Designing a minibinder for an IrrE N-terminal-like domain

The binder covers a surface of an IrrE N-terminal-like domain-containing protein from Micromonosporaceae where helices meet a loop. Acidic side chains lie there alongside aromatic and aliphatic ones, facing the two helices of the 65-residue binder.

Target sequence: MVRLPNTAGVSRSLRTDPRPRQALRRATPLERVRIHVHAPRPGFAHPASGRDVRAVLDAVGASAWYGLRVVELRQTEDFDPRSLVYGRTRAPGEIFLYEQREHEAAALRDFMRFDVLLHELGHHVLQHRVRKVGSVQRTSDHERFAEAFADRWKPAVQAALDPPACQEPD

Starting binder: MKTIEELLEEIEYLYEIHKKYAKIRIEKLKNAKTKKERRKYSKRIRMGKKFLKFLAEQYRKLSKQ

In silico complex, binder last:
Amino acid sequence: MVRLPNTAGVSRSLRTDPRPRQALRRATPLERVRIHVHAPRPGFAHPASGRDVRAVLDAVGASAWYGLRVVELRQTEDFDPRSLVYGRTRAPGEIFLYEQREHEAAALRDFMRFDVLLHELGHHVLQHRVRKVGSVQRTSDHERFAEAFADRWKPAVQAALDPPACQEPD
Amino acid sequence: MKTIEELLEEIEYLYEIHKKYAKIRIEKLKNAKTKKERRKYSKRIRMGKKFLKFLAEQYRKLSKQ
Repeated sequence: MVRLPNTAGVSRSLRTDPRPRQALRRATPLERVRIHVHAPRPGFAHPASGRDVRAVLDAVGASAWYGLRVVELRQTEDFDPRSLVYGRTRAPGEIFLYEQREHEAAALRDFMRFDVLLHELGHHVLQHRVRKVGSVQRTSDHERFAEAFADRWKPAVQAALDPPACQEPD
Repeated sequence: MKTIEELLEEIEYLYEIHKKYAKIRIEKLKNAKTKKERRKYSKRIRMGKKFLKFLAEQYRKLSKQ
């Protein structure tokens, strides 16, 4: 069982972490996470928007996105729709969410917001936390951690972003 | 503006297509020649299965209101 993010490997206060001196020292660290939206190829669309990504990051809190540099909404490198990937995490601090076929994008929005992005954040948290140990990580341990991370956070993030009593008309 | 029936039909369509993708990925995993390829297809199979579960849950929710 993978420990939750607010326990082992996470400081009680991120203010103990050194920060580079910047004119933005008073800005929240979340404002420093870049979100780049690349135009999708014809016939493709991004299921989640940049605003969706920002909202999810805001909801999970600094312990999850500390050290994150950028989330990119990217074109896929695979042209075969049967081999499309949803997301990827690359150290240090990069998360990619990939375009999907346009007719599937609407059905994938919540999956991308609440399953894929949280899963990739789990990869980021694990990679960032264990950097000081220089550990040898098994792929299965990484995936188990990322799944547990996403399962842990999904209810809270969903509640924050999609309140149960929706009063808005379509 | 989509009706509940239209949404259910879309979910059924996507579910069947992604089941076919899963079968193709499993075959590619069986034929993979490098450890890197095996990790790639294993990850795609796992995430695809998660999406199938998501679609099944959406179907059940819409069917019950």

All structures and effects here are computed, not measured, with each effect resting on how a predicted interface is rated. Every mutant is made from the baseline, the best design so far, and compared with it. Residues numbered up to 65 below are the binder's, and all higher numbers are the target's.

1. In the starting binder, Ile24 rests against the target's Arg82, and Lys43 only grazes the surface around Glu120. Met47 lies against Tyr86, Phe111 and His119, and Phe51 against Leu108 and Phe111. Would I24V+K43E+M47I+F51Y make a weaker binder? Prediction: yes, much weaker. The mutant cannot be placed reliably on the target. A new negative charge near glutamates and a branched side chain at 47 are plausible causes, but neither is tested alone.

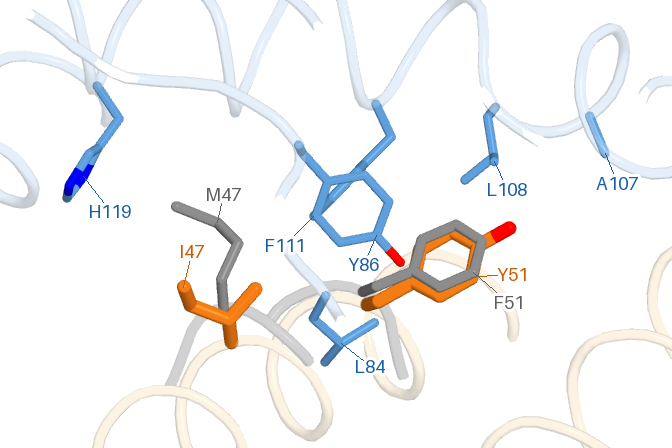
Close-up of M47I and F51Y near the target's Tyr86, Leu108, Phe111 and His119, with old side chains gray, new ones orange and target residues blue. Here and below, any dashes link polar atoms that lie close in one sampled model; the discussion ignores those that don't recur across predictions.

2. Met1 has no steady partner, Arg25 hydrogen-bonds to the backbone of the target's Arg82, and Met47 and Lys50 both touch Phe111. True or false: M1A+R25K+M47F+K50E would outperform the baseline? Prediction: false, it would underperform badly. No dependable binding arrangement emerges. Glu50 may be repelled by nearby target acids, though the other mutations could share the blame.

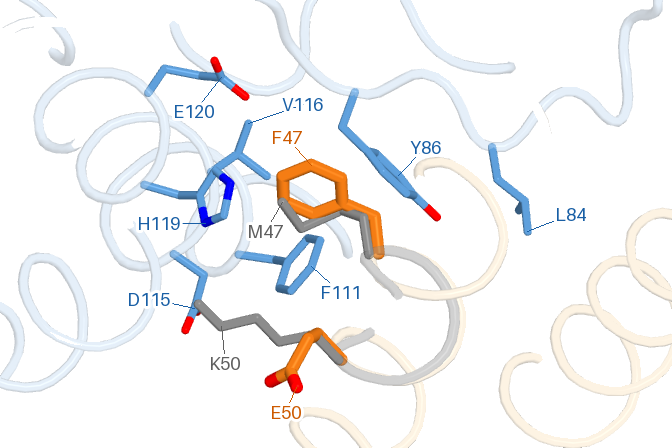
Close-up of M47F and K50E near the target's Tyr86, Phe111, Asp115 and His119.

3. Phe54, on the second helix, lies against the target's Asp110 and Phe111. Does F54H retain, exceed or fall short of the baseline's binding? Prediction: it far exceeds it. His54 keeps the Phe111 contact, while on the first helix Tyr21 gains hydrogen bonds to Arg101 and Glu104, and Arg25 gains one to Tyr86. A smaller, more polar ring may suit this partly acidic edge and let the whole binder settle differently. F54H is carried forward into the baseline.

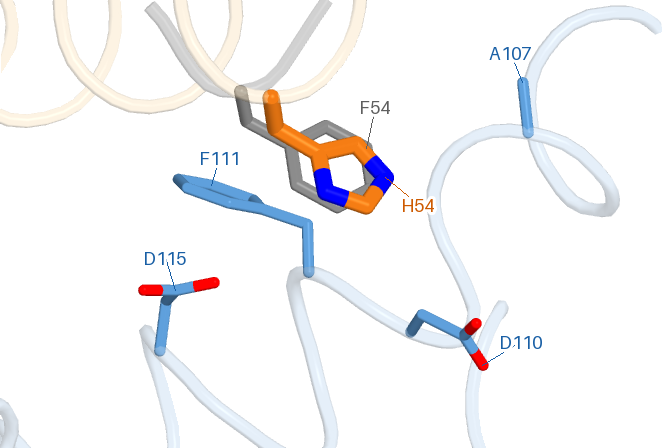
Close-up of F54H near the target's Asp110 and Phe111.

4. Leu14 touches the target's Glu104, and Tyr21 hydrogen-bonds to Arg101 and Glu104. Arg25 and Arg44 hydrogen-bond to the loop backbone, and Arg44 also forms a salt bridge with Asp78. What is the binding outcome of L14A+Y21N+R25M+R44F? Prediction: impaired binding. Ala14 still meets Glu104 and the other replacements lean on the loop around Leu84, but those polar bonds are gone. Their loss probably outweighs a new hydrogen bond from His18 to Tyr86.

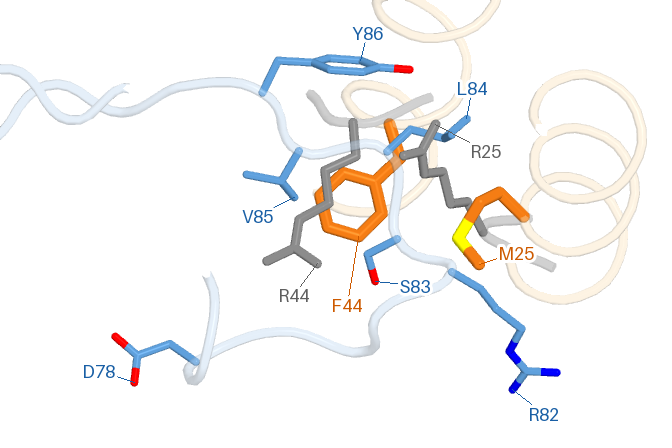
Close-up of R44F and R25M near the target's Asp78, Ser83, Leu84 and Val85.

5. In the current baseline, Lys43 forms a salt bridge with the target's Glu120, hydrogen-bonds to the Gly87 backbone and touches Glu143. Does K43P strengthen binding? Prediction: no, binding gets weaker. Pro43 finds no lasting partner, and Tyr21 loses its hydrogen bonds to Arg101 and Glu104. Proline removes the charge and may also distort the second helix.

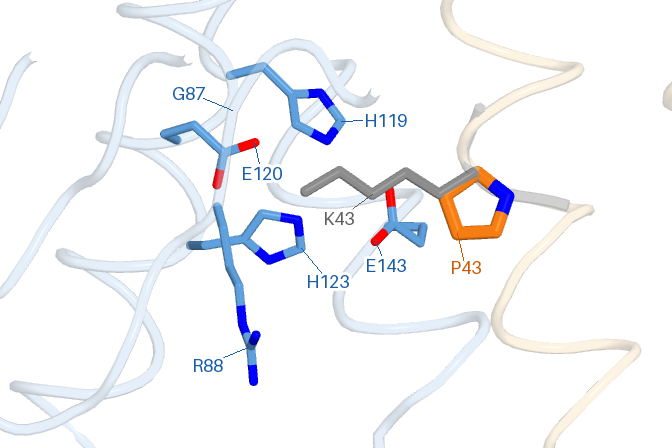
Close-up of K43P near the target's Gly87, Glu120 and Glu143.

6. Glu9, on the first helix, makes no steady contact with the target. Might E9A weaken the binder? Prediction: not weaker, just about equivalent. Ala9 also stays clear of the target, which likely explains the indifference. The mutation is not kept.

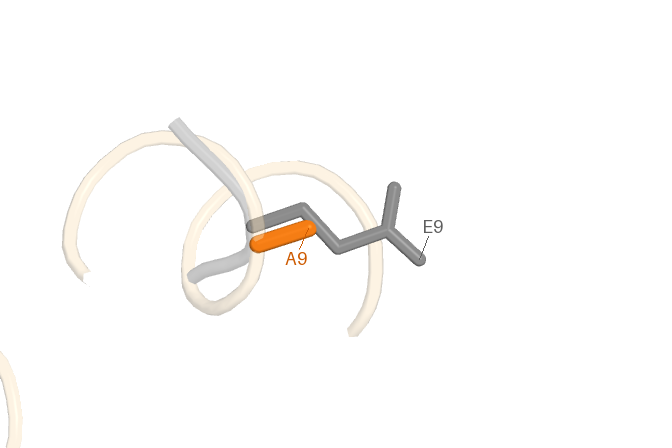
Close-up of E9A, with no target residue near enough to be drawn.

7. Tyr21 bonds to the target's Arg101 and Glu104, Arg39 touches Thr139, and Gly48 just brushes Tyr86. Lys50 lies against Phe111 and pairs with Asp115. True or false: Y21K+R39L+G48F+K50F would beat the baseline? Prediction: false, it would do far worse. The modelled complex is too uncertain to yield contacts. A ring in place of glycine might crowd Tyr86, but that effect cannot be separated from the rest.

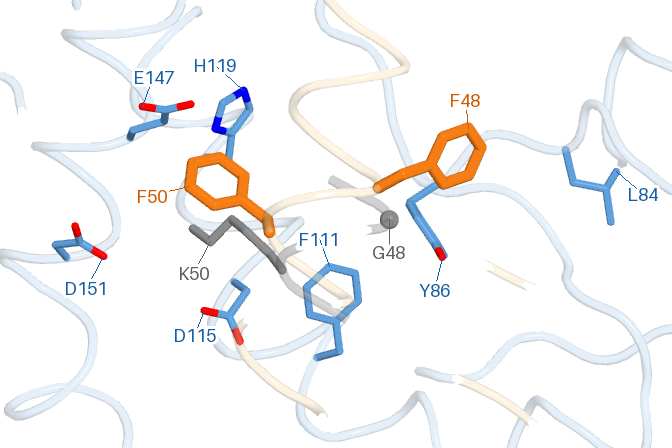
Close-up of K50F and G48F near the target's Tyr86, Phe111 and Asp115.

8. Tyr21 bonds to the target's Arg101 and Glu104, Lys28 pairs with Asp80, and Lys43 pairs with Glu120. Phe51 sits against Ala107, Leu108 and Phe111. Does Y21F+K28N+K43R+F51Y match, exceed or fall short of the baseline? Prediction: it falls far short, with no trustworthy placement on the target. F51Y also appears in mutant 1, so a hydroxyl may be unwelcome on this nonpolar patch, although other mutations accompany it both times.

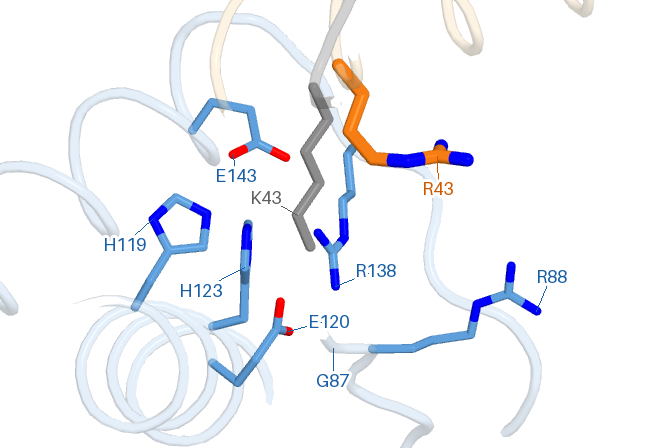
Close-up of K43R near the target's Gly87, Glu120 and Glu143.

9. Arg39, on the second helix, rests against the target's Thr139. How would you characterise the outcome of R39K? Prediction: essentially unchanged binding. Lys39 keeps that contact, though Lys28 no longer leans on Asp80. One long, positive side chain seems to serve as well as the other, and the baseline stands.

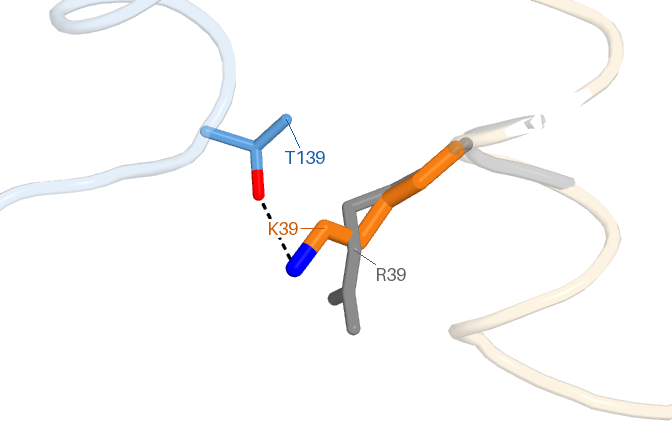
Close-up of R39K beside the target's Thr139.

10. Lys43 reaches the target's Gly87 backbone, Glu120 and Glu143. Does K43H strengthen binding? Prediction: no, it weakens it. His43 touches Arg138 instead. Shorter and mostly uncharged, histidine apparently cannot replace lysine's salt bridge, and nothing in this mutant makes up for the loss.

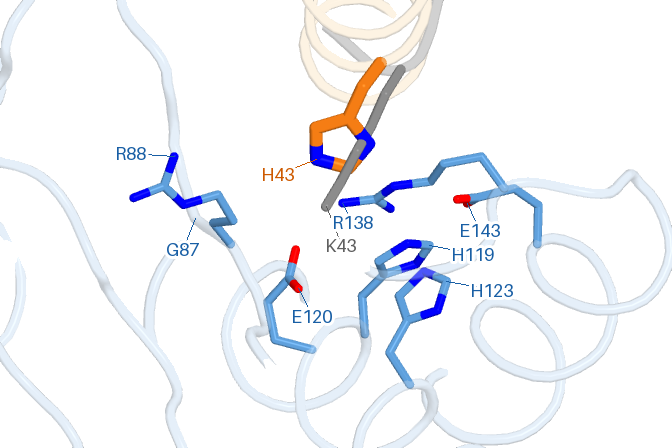
Close-up of K43H near the target's Gly87, Glu120, Arg138 and Glu143.

11. Arg25 bonds to the target's Leu84 backbone and Tyr86, while Lys28 and Arg44 pair with Asp80 and Asp78, respectively. Gly48 skims Tyr86. Would R25M+K28S+R44V+G48W leave the binder weaker? Prediction: yes, far weaker. No convincing complex forms in the model. Removing positive charges beside an acidic loop could be responsible, as could the bulk at 48, which echoes mutant 7.

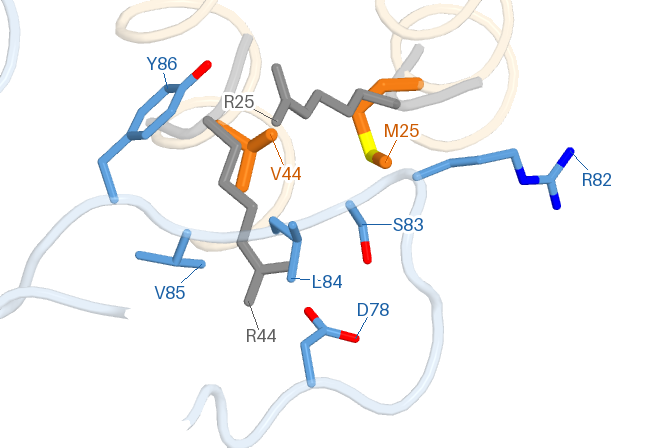
Close-up of R44V and R25M near the target's Asp78, Ser83, Leu84 and Tyr86.

12. Leu14 touches the target's Glu104 and Arg39 touches Thr139, while Lys43 and Lys50 form salt bridges with Glu120 and Asp115, respectively. True or false: L14N+R39Q+K43R+K50I would outperform the baseline? Prediction: false, the two would roughly tie. Asn14 meets Ala107, Gln39 stays on Thr139, and Arg43 pairs with both Glu120 and Glu143. Ile50 lies against Phe111 and Asp115 without a salt bridge. Gains and losses may cancel, and none of these mutations is kept.

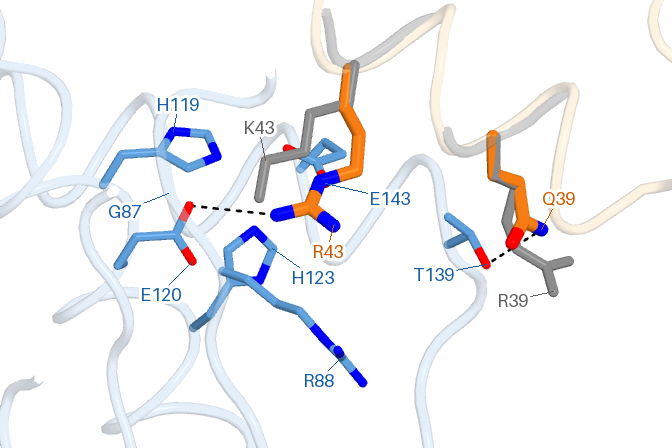
Close-up of K43R and R39Q near the target's Glu120, Thr139 and Glu143.

13. Met47 extends to the target's Tyr86, Val116 and His119. Does M47V retain, exceed or fall short of the baseline's binding? Prediction: it falls short by a wide margin. Val47 reaches only Tyr86, and Tyr21 loses its hydrogen bonds. A short, branched side chain probably leaves this largely nonpolar site underfilled, which may also bear on M47I in mutant 1.

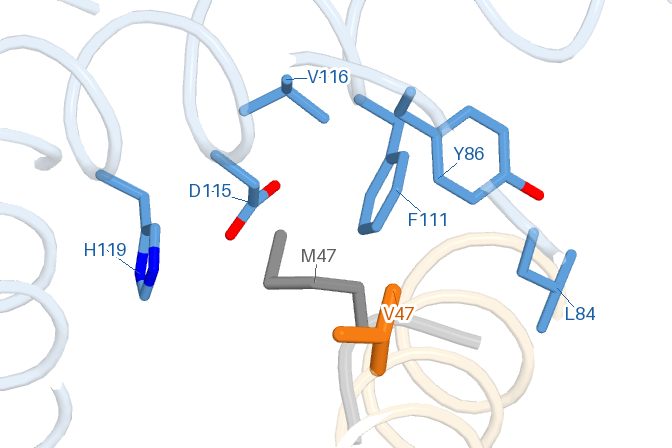
Close-up of M47V near the target's Tyr86, Val116 and His119.

14. Arg46 lies along the target's Glu143 and forms a salt bridge with it. What is the binding outcome of R46E? Prediction: severely impaired binding. Glu46 holds no steady contact, and the hydrogen bonds from Tyr21 to Arg101 and from Arg25 to Tyr86 also disappear. Reversing the charge likely turns attraction into repulsion and unsettles the wider interface.

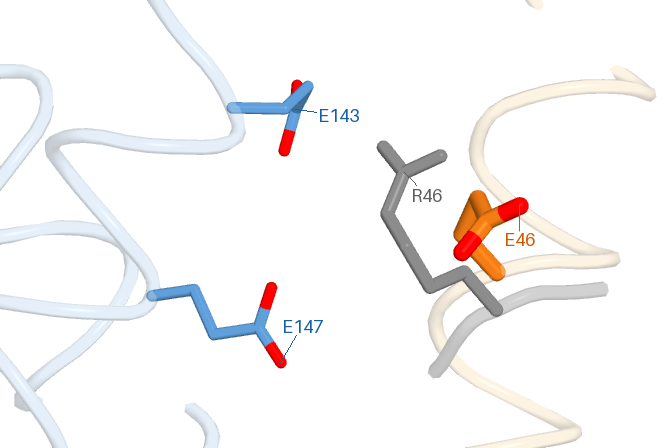
Close-up of R46E near the target's Glu143 and Glu147.

15. His18 hydrogen-bonds to the target's Glu104, and Arg44 and Lys50 pair with Asp78 and Asp115, respectively. Met47 touches Tyr86, Val116 and His119. Does H18Y+R44F+M47I+K50L strengthen binding? Prediction: no, binding gets much weaker. The binder's position is too uncertain to interpret. Lost salt bridges and reduced reach at 47 are both candidate causes.

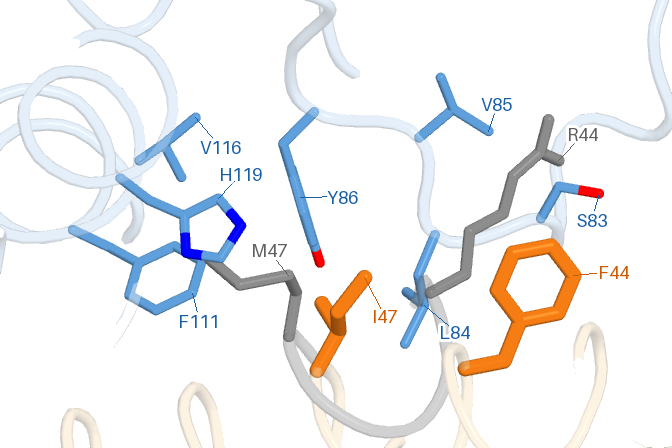
Close-up of M47I and R44F near the target's Val85, Tyr86, Val116 and His119.

16. Leu14 and Tyr21 meet the target's Glu104, while Arg25 and Arg44 bond to the loop that carries Leu84. Would L14S+Y21E+R25V+R44T give a weaker binder? Prediction: yes, by a large margin. Ser14 hydrogen-bonds to Glu104 and Glu21 pairs with Arg101, but Val25 and Thr44 touch only Leu84. Lys50 also loses its bridge to Asp115. The new polar bonds seem unable to offset a looser hold on the loop.

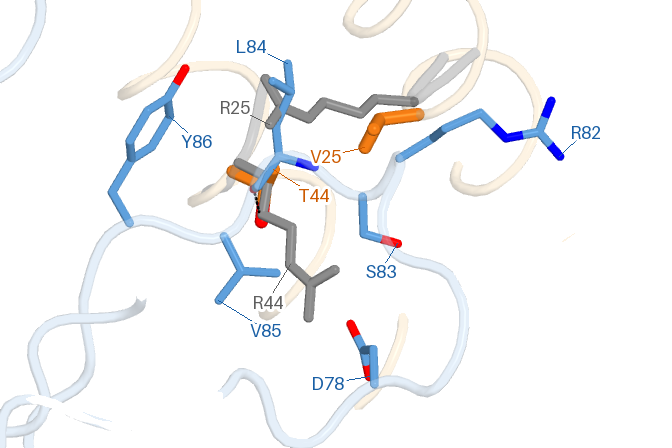
Close-up of R44T and R25V near the target's Asp78, Ser83, Leu84 and Tyr86.

17. Leu14 touches the target's Glu104, Arg25 bonds to the Leu84 backbone and Tyr86, and Lys43 pairs with Glu120. Met47 lies against Tyr86, Val116 and His119. True or false: L14I+R25Y+K43H+M47W would outperform the baseline? Prediction: true, it would. Trp47 spans methionine's partners and adds Phe111. Tyr25 hydrogen-bonds to the Arg82 backbone and lies along Ser83 and Leu84. Ile14 stays on Glu104, His43 has no steady partner, and Lys50 gains a bridge to Glu147 while Lys28 loses Asp80. Since K43H alone is unfavorable, fuller packing at 47 or 25 plausibly drives the gain, but neither is isolated. All four mutations enter the baseline.

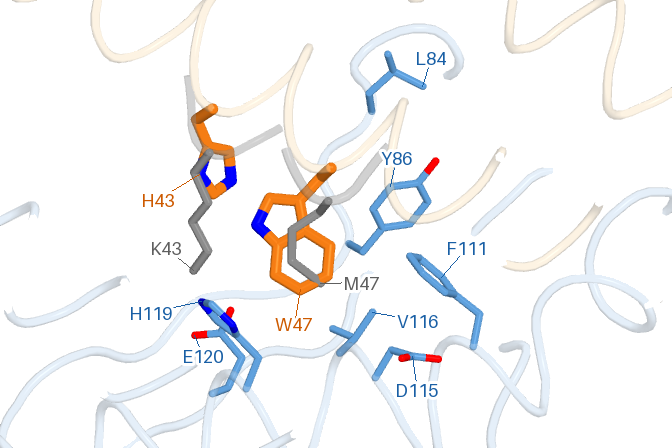
Close-up of M47W and K43H near the target's Tyr86, Phe111, Val116, His119 and Glu120.

18. Ile11, on the first helix, has no steady target partner. Does I11L retain, exceed or fall short of the baseline's binding? Prediction: it roughly retains it. Leu11 only grazes the target's Ala107, probably too lightly to matter, and is not kept.

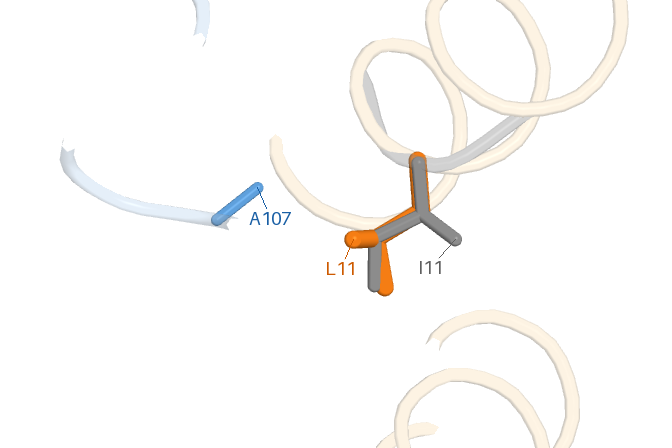
Close-up of I11L near the target's Ala107.

The best design overall is mutant 17, which differs from the start by L14I+R25Y+K43H+M47W+F54H. Its interface is modelled with confidence, and it is predicted to bind far better than the starting binder.

Final binder: MKTIEELLEEIEYIYEIHKKYAKIYIEKLKNAKTKKERRKYSHRIRWGKKFLKHLAEQYRKLSKQ

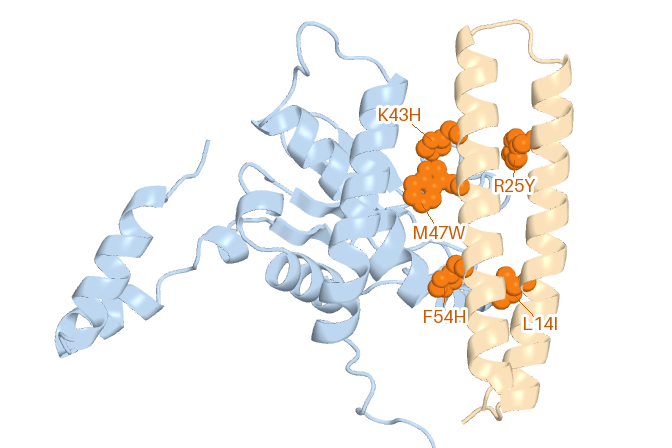
The whole final complex, with the target pale blue, the binder pale orange and side chains that differ from the start as orange spheres.

The predictions favor a long or bulky, largely nonpolar side chain at binder position 47, reaching the target's Tyr86, Val116 and His119. Tryptophan does so in the best design, although phenylalanine in mutant 2 shows that bulk cannot rescue every combination. Around the target's Phe111 they favor keeping Phe51 and placing histidine at 54, the only mutation that improves predicted binding by itself.

They also favor positive side chains facing the target's acids: Arg46 at Glu143 and, on less direct evidence, Arg44 at Asp78. Lysine or arginine suits 43, and Lys50 finds an acidic partner, but either charge can be given up in some combinations. On the first helix, the favored design bonds His18 to Glu104 and lays Tyr21 and Tyr25 along the loop from Arg82 to Leu84. Positions 9, 11, 14 and 39 appear more forgiving.

The predictions argue against valine at 47, glutamate at 46, and proline or an uncompensated histidine at 43. With less certainty, since these changes appear only in combinations, they discourage large rings at 48, tyrosine at 51, and giving up the loop hydrogen bonds at 25 and 44 together.